Sequence variants of a minibinder directed at SecA

The target is the preprotein translocase subunit SecA from Bacillaceae.

Target sequence: MNVVHFYENKTSLLNQLLVRIPAIDDNIHIKGRKAKVVEIIQVDDHKYHVNVIFEKITKKQPLTKDLGKKKR

Starting binder sequence: SLERTAARYERIFKRILERLAKANGITVKSFTVTPEPDLEPDEDMAYTHYFLVVGVLKRGNLEVPFEFEEPPLSLELMRAYSRFAVNEFLEAAQ

The predicted pose of the binder on its target:
């Protein structure tokens, strides 16, 4: 179990407990948005700092209108 | 409903955190669990939303904020995050 501290540039986003550390260029979800991992720094045996960039919001129809929908 | 689930998570998680924090003289200044939509869900995701956990631990003049997110919050995760939040506070207090 690892502690991952996520940043956007120099702005702290949140911490998450993860079994697997994301890799550079992985696409992940943070705060309901797609983000790309651009930097990984191990700061302790089980503690990582991960920097991400968010995809620009250019989508025509945000999914917030379907908040009750469940995924398979 | 998502709001009822978040309220149940908030009540249970806060109690777990308060018990652990009290053992170290730490108070929970604020604690909320809010359901949030996933704006860009993948086809194979089991969930279309997540729960955002935000709070502040305090002892004397030291306040340490924390923020986590998870699709579901198991008791196991609540305990693990509580230990992490208290440990981060204790490290900041050194």
């Amino acid at each position: 179990m690892n502690v991952v501290h996520f940043y956007e540039n120099k702005t702290s986003l949140l911490n998450q407990l993860l079994v697997r550390i994301p890799a550079i260029d992985d696409n992940i979800h943070i705060k309901g948005r797609k983000a790309k991992v651009v930097e990984i720094i191990q700061v302790d045996d089980h503690k990582y700092h991960v920097n991400v960039i968010f995809e620009k919001i250019t989508k025509k129809q945000p999914l917030t209108k379907d908040l009750g929908k469940k995924k398979r | 409903s998502l709001e009822r689930t978040a309220a149940r998570y908030e009540r249970i998680f806060k109690r777990i955190l308060e018990r652990l924090a009290k053992a170290n003289g730490i108070t929970v200044k604020s604690f909320t669990v809010t359901p949030e939509p996933d704006l860009e869900p993948d086809e194979d995701m089991a969930y279309t939303h997540y729960f955002l956990v935000v709070g502040v631990l305090k002892r004397g003049n030291l306040e340490v904020p924390f923020e986590f997110e998870e699709p579901p919050l198991s008791l196991e995760l609540m305990r693990a995050y509580s230990r992490f939040a208290v440990n981060e506070f204790l490290e900041a207090a050194q």

All structures and binding outcomes described here are predicted rather than measured.

Predicted affinity after L52Y is about level with that of the starting design, which remains the parent sequence. L52, in the binder's second strand, only grazes target K31. The tyrosine candidate yields no reliable model of the complex, so its contacts cannot be assessed.

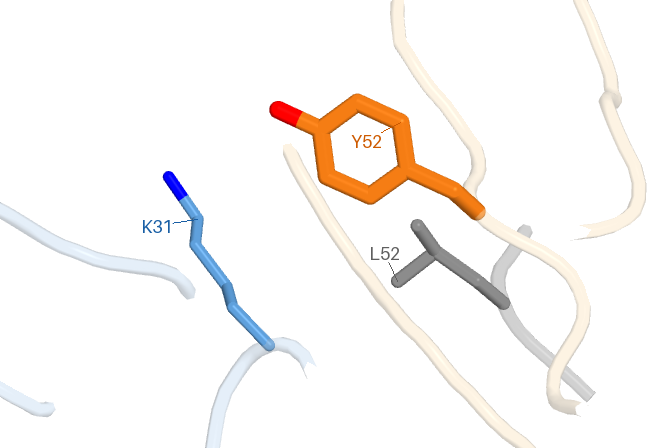
L52Y near target K31, with the old side chain in gray, the new one in orange and the target residue in blue. The close-ups each come from a single predicted structure, whose polar contacts are dashed; the text follows the consensus of the predictions, so the two can differ.

After Y81W, the binder is expected to bind more loosely. In the binder's second helix, Y81 rests against target Q16 and L17 and hydrogen bonds to the L17 backbone. The candidate cannot be placed with confidence, but tryptophan's greater bulk and lack of a hydroxyl may both be to blame.

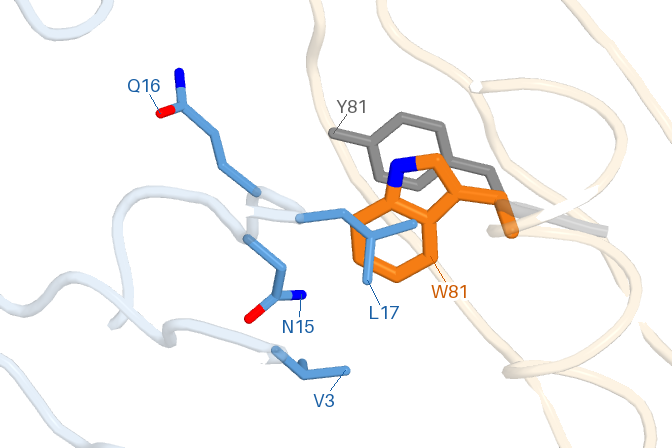
Y81W beside target V3, N15, Q16 and L17.

Incorporating D38Y/F84M is predicted to boost affinity greatly, and this candidate becomes the parent sequence. In a binder loop, Y38 trades the aspartate's hydrogen bond to target H29 for packing against that residue, while staying in contact with target G32. In the second helix, M84 keeps the phenylalanine's contacts with target V3 and N15 and also reaches L17. Elsewhere, binder E88 gains a hydrogen bond to target H5, and binder E69 stops packing against target K31. The aromatic ring and the flexible methionine may each improve the fit, but neither mutation is tested alone.

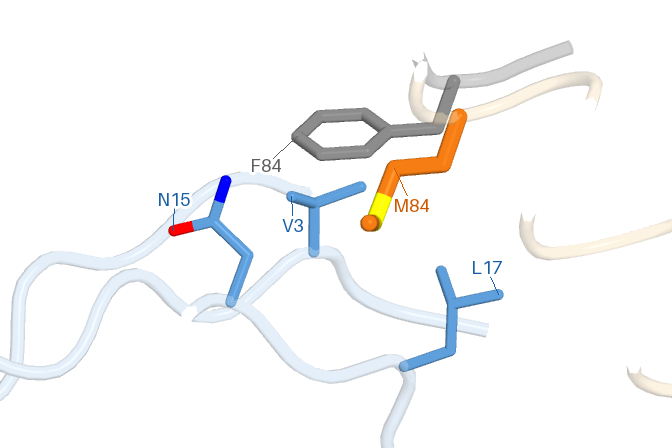
F84M beside target V3, N15 and L17.

Computed against the parent sequence, E67V is positive for binding and is carried forward. This third-strand position keeps its packing against target L14 and its backbone pairing with target N15, but gives up a salt bridge to target K31. Valine favors strands and suits a leucine neighbor, which plausibly outweighs the lost charge pair.

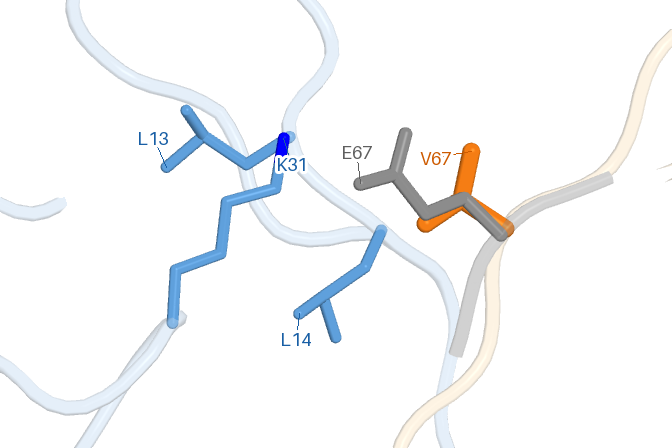
E67V beside target L13, L14 and K31.

The predicted effect of E70R on binding is strongly unfavorable. E70, in the binder's third strand, only brushes target Q16 and L17, and arginine makes similarly faint contact with Q16 and L18. Binder F68 loses its packing against target N15, but these modest changes do not readily explain so large a loss.

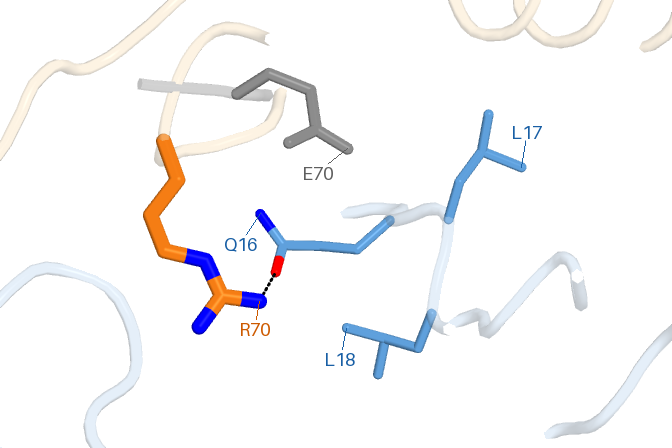
E70R near target Q16, L17 and L18.

Modelled affinity after L73F stands above that of the parent sequence, and the mutation is retained. Neither leucine nor phenylalanine at this binder loop position touches the target consistently, so the contacts leave the gain unexplained.

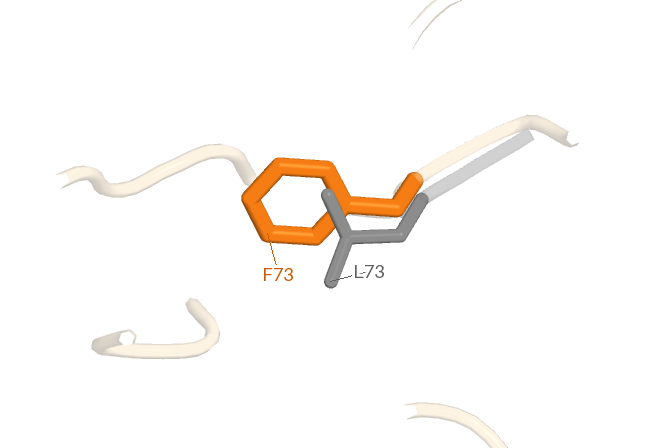
L73F, with no target residue close enough to be drawn.

After E69K, the binder is predicted to bind far more loosely. In the third strand, binder E69 lies against target L14, forms a main-chain hydrogen bond to target Q16, and bonds through its side chain to the backbone of target K31. No dependable pose emerges for the candidate. Lysine probably cannot replace the carboxylate as a hydrogen-bond acceptor, and it brings positive charge close to K31.

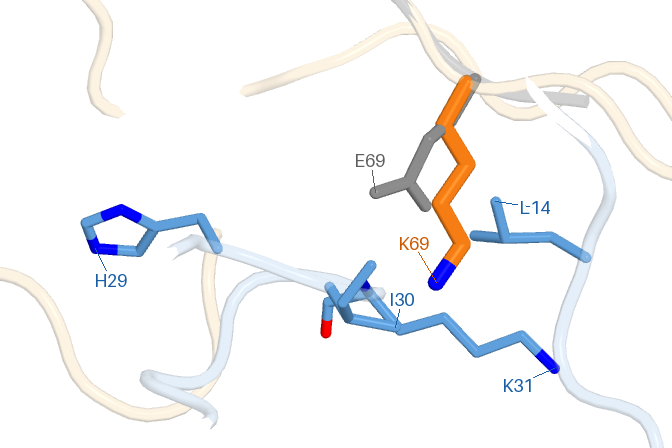
E69K overlaid on the parent pose, with target L14, H29, I30 and K31.

Incorporating Y50E/F68H is expected to reduce affinity sharply. Binder Y50, in the second strand, packs against target K31 and G32 and hydrogen bonds to both backbones, while binder F68, in the third, rests on target N15. The candidate's placement is uncertain. Loss of aromatic packing is a plausible cause, although this pair does not separate the two mutations.

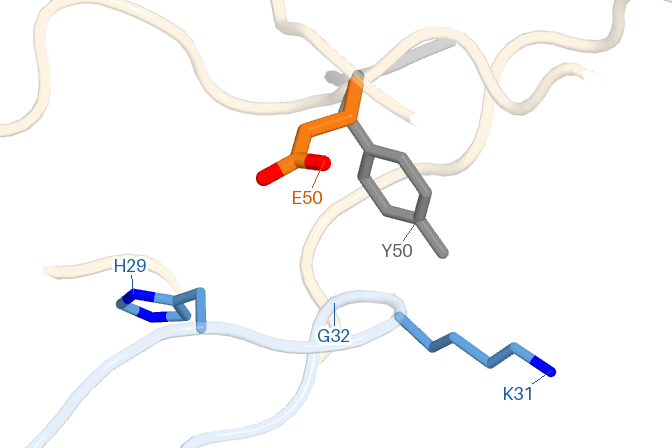
Y50E overlaid on the parent pose, with target H29, K31 and G32.

Compared with the parent sequence, E40A has an essentially flat computed outcome and is not retained. Binder loop residue E40 uses its main chain to bond with target H29 and G32, and its side chain to pack against target K34 and bond to that residue's backbone. With alanine the pose shifts, leaving only glancing contacts with target H29, G32 and Q61. The glutamate's interactions therefore appear dispensable.

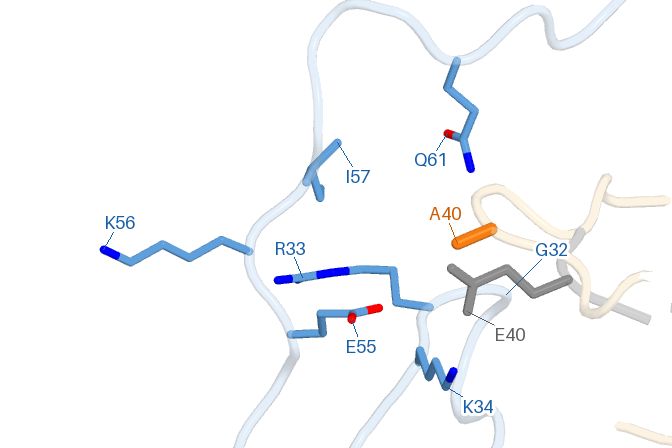
E40A with nearby target residues, including G32, R33, K34 and Q61.

For E88R, the modelled effect on binding is highly unfavorable. E88, in the binder's second helix, hydrogen bonds to target H5 and forms a salt bridge with target K47. The arginine candidate has no trustworthy bound model, but reversing the charge would presumably turn attraction to K47 into repulsion.

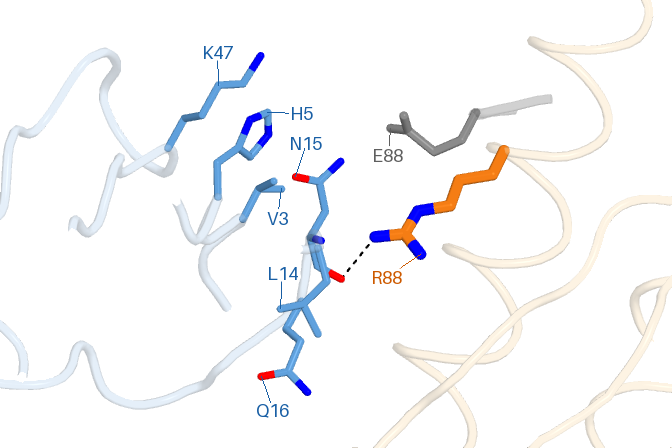
E88R with nearby target residues, including V3, H5 and K47.

Predicted affinity after E40D is roughly level with that of the parent sequence, which is kept. The shorter acid preserves the hydrogen bonds to target H29 and K34 and the packing against K34, adds packing against target R33, and loses the backbone pairing with target G32. As with alanine, the loop seems to tolerate rearranged contacts.

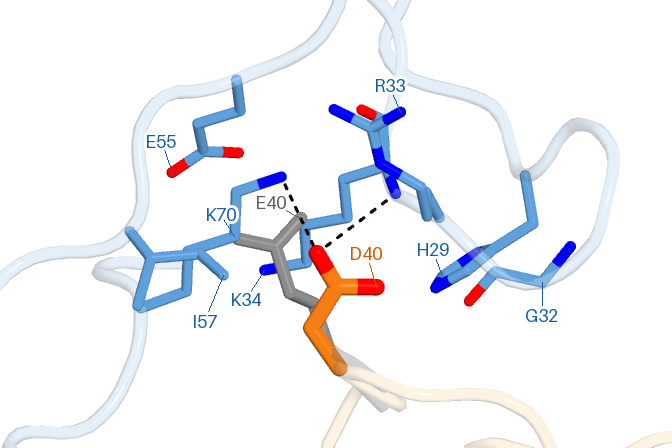
E40D with nearby target residues, including H29, G32, R33 and K34.

After L39H, the binder is expected to bind much as before, and leucine stays. Histidine maintains this loop position's backbone hydrogen bond with target G32 and adds packing there. However, binder Y38 loses its packing against G32 and binder E40 its backbone bond to it, so gains and losses may cancel.

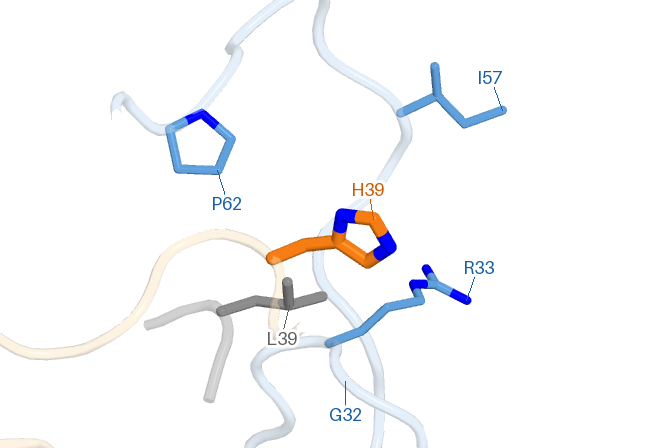
L39H near target G32, R33, I57 and P62.

Incorporating Y81I is predicted to reduce affinity greatly. Isoleucine still touches target L17 from the second helix, but loses the bond to its backbone and the packing against target Q16. Binder V67 gains a hydrogen bond to target N15, and binder F68 gains packing against target Q16 and L17. These apparently fail to compensate, since binder Y50 and E69 also lose hydrogen bonds to target K31 and Q16, respectively, and binder M84 leaves target N15.

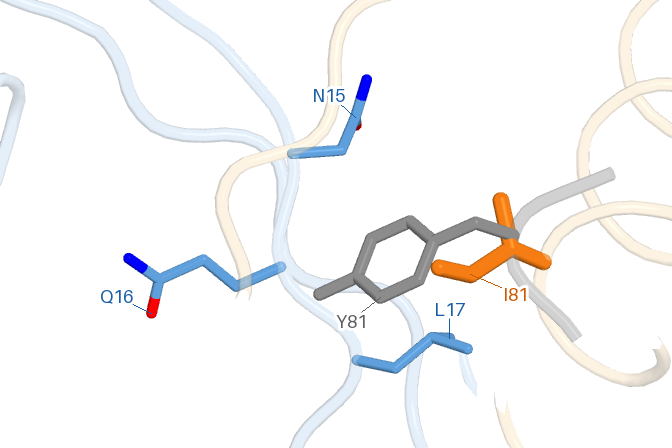
Y81I beside target N15, Q16 and L17.

Computed against the parent sequence, Y81M is negative for binding. Methionine likewise keeps only the packing against target L17. Binder V67 and E69 gain main-chain bonds to target N15, and binder L39 packs against target G32 in place of binder Y38. Binder Y50 again loses its bond to target K31, and binder M84 its contact with N15. Hydrophobic contact with L17 alone seems insufficient to replace tyrosine.

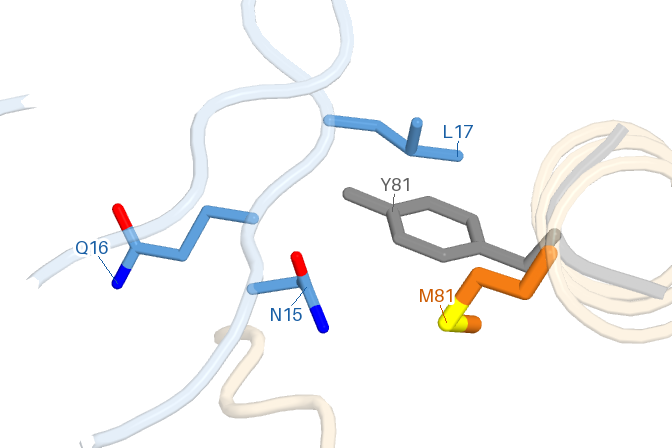
Y81M beside target N15, Q16 and L17.

The predicted effect of F68L on binding is negligible, and the parent sequence is unchanged. Leucine rests on target N15 as phenylalanine does, although neighboring binder E69 loses its main-chain bond to target Q16. This third-strand position apparently does not require an aromatic ring.

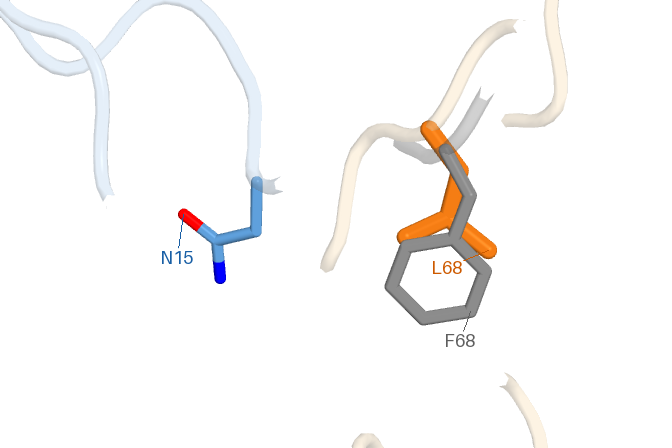
F68L beside target N15.

Modelled affinity after Y38N/Y50G stands far below that of the parent sequence. The mutations remove the binder loop's ring that covers target H29 and G32, together with the second-strand tyrosine that packs and hydrogen bonds at target K31 and G32. No reliable complex is obtained. The smaller residues probably leave this stretch of the target poorly covered, though their separate shares are unknown.

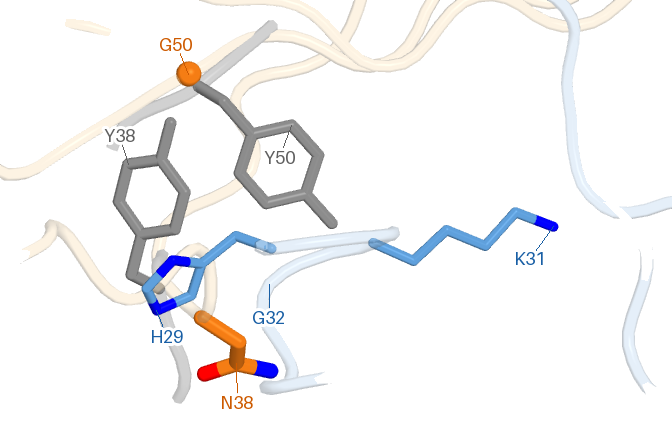
Y38N/Y50G overlaid on the parent pose, with target H29, K31 and G32.

After Y50Q, the binder is predicted to bind much more loosely. The candidate's pose is unresolved, but this single mutation shows that replacing binder Y50 is enough for a large computed loss. Glutamine can form hydrogen bonds, yet probably lacks the reach and flat surface with which tyrosine engages target K31 and G32.

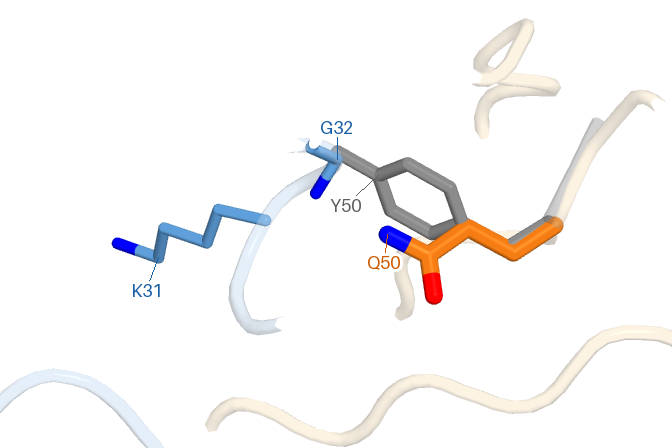
Y50Q overlaid on the parent pose, with target K31 and G32.

Incorporating Y81D is expected to reduce affinity severely, and the candidate cannot be confidently positioned. Aspartate is probably too short to reproduce the tyrosine's packing against target Q16 and L17 or its bond to the L17 backbone, and its charge is poorly suited to a leucine neighbor.

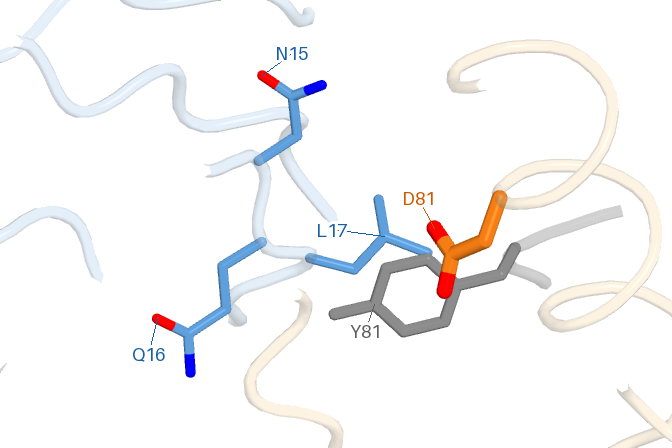
Y81D beside target N15, Q16 and L17.

The best design overall carries D38Y/E67V/L73F/F84M. Its interface is modelled with confidence, and its predicted binding is far better than that of the starting design.

Final binder sequence: SLERTAARYERIFKRILERLAKANGITVKSFTVTPEPYLEPDEDMAYTHYFLVVGVLKRGNLEVPFVFEEPPFSLELMRAYSRMAVNEFLEAAQ

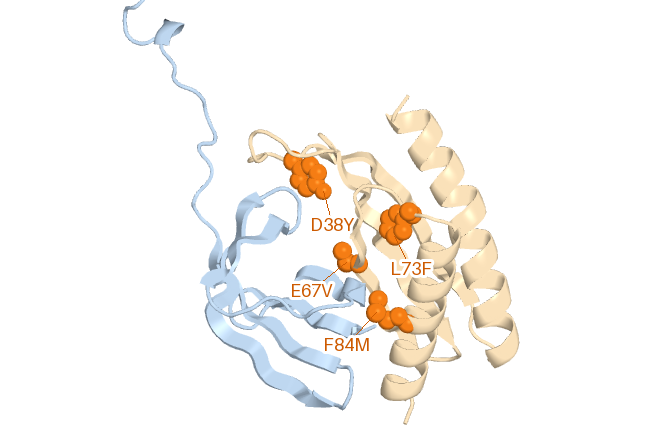
The whole final complex, with the target in pale blue, the binder in pale orange and the side chains that differ from the start as orange spheres.

The predictions favor tyrosine at binder positions 50 and 81, where it combines ring packing with hydrogen bonds to the target backbone, at K31 and G32 for the former and L17 for the latter. They also favor glutamate at binder position 69, by the target K31 backbone, and at 88, facing target H5 and K47. Valine is preferred to glutamate at binder position 67, beside target L14. Binder Y38 and M84 are favored as a pair, covering target H29 and G32 and target V3, N15 and L17, respectively, and binder F73 helps without a steady contact.

Binder positions 39, 40 and 52 tolerate the mutations tried without predicted gain, and position 68 accepts leucine. The changes to avoid, according to the predictions, are a positive charge at binder position 69, 70 or 88 and the replacement of binder Y50 or Y81, in the latter case even by another aromatic or hydrophobic residue.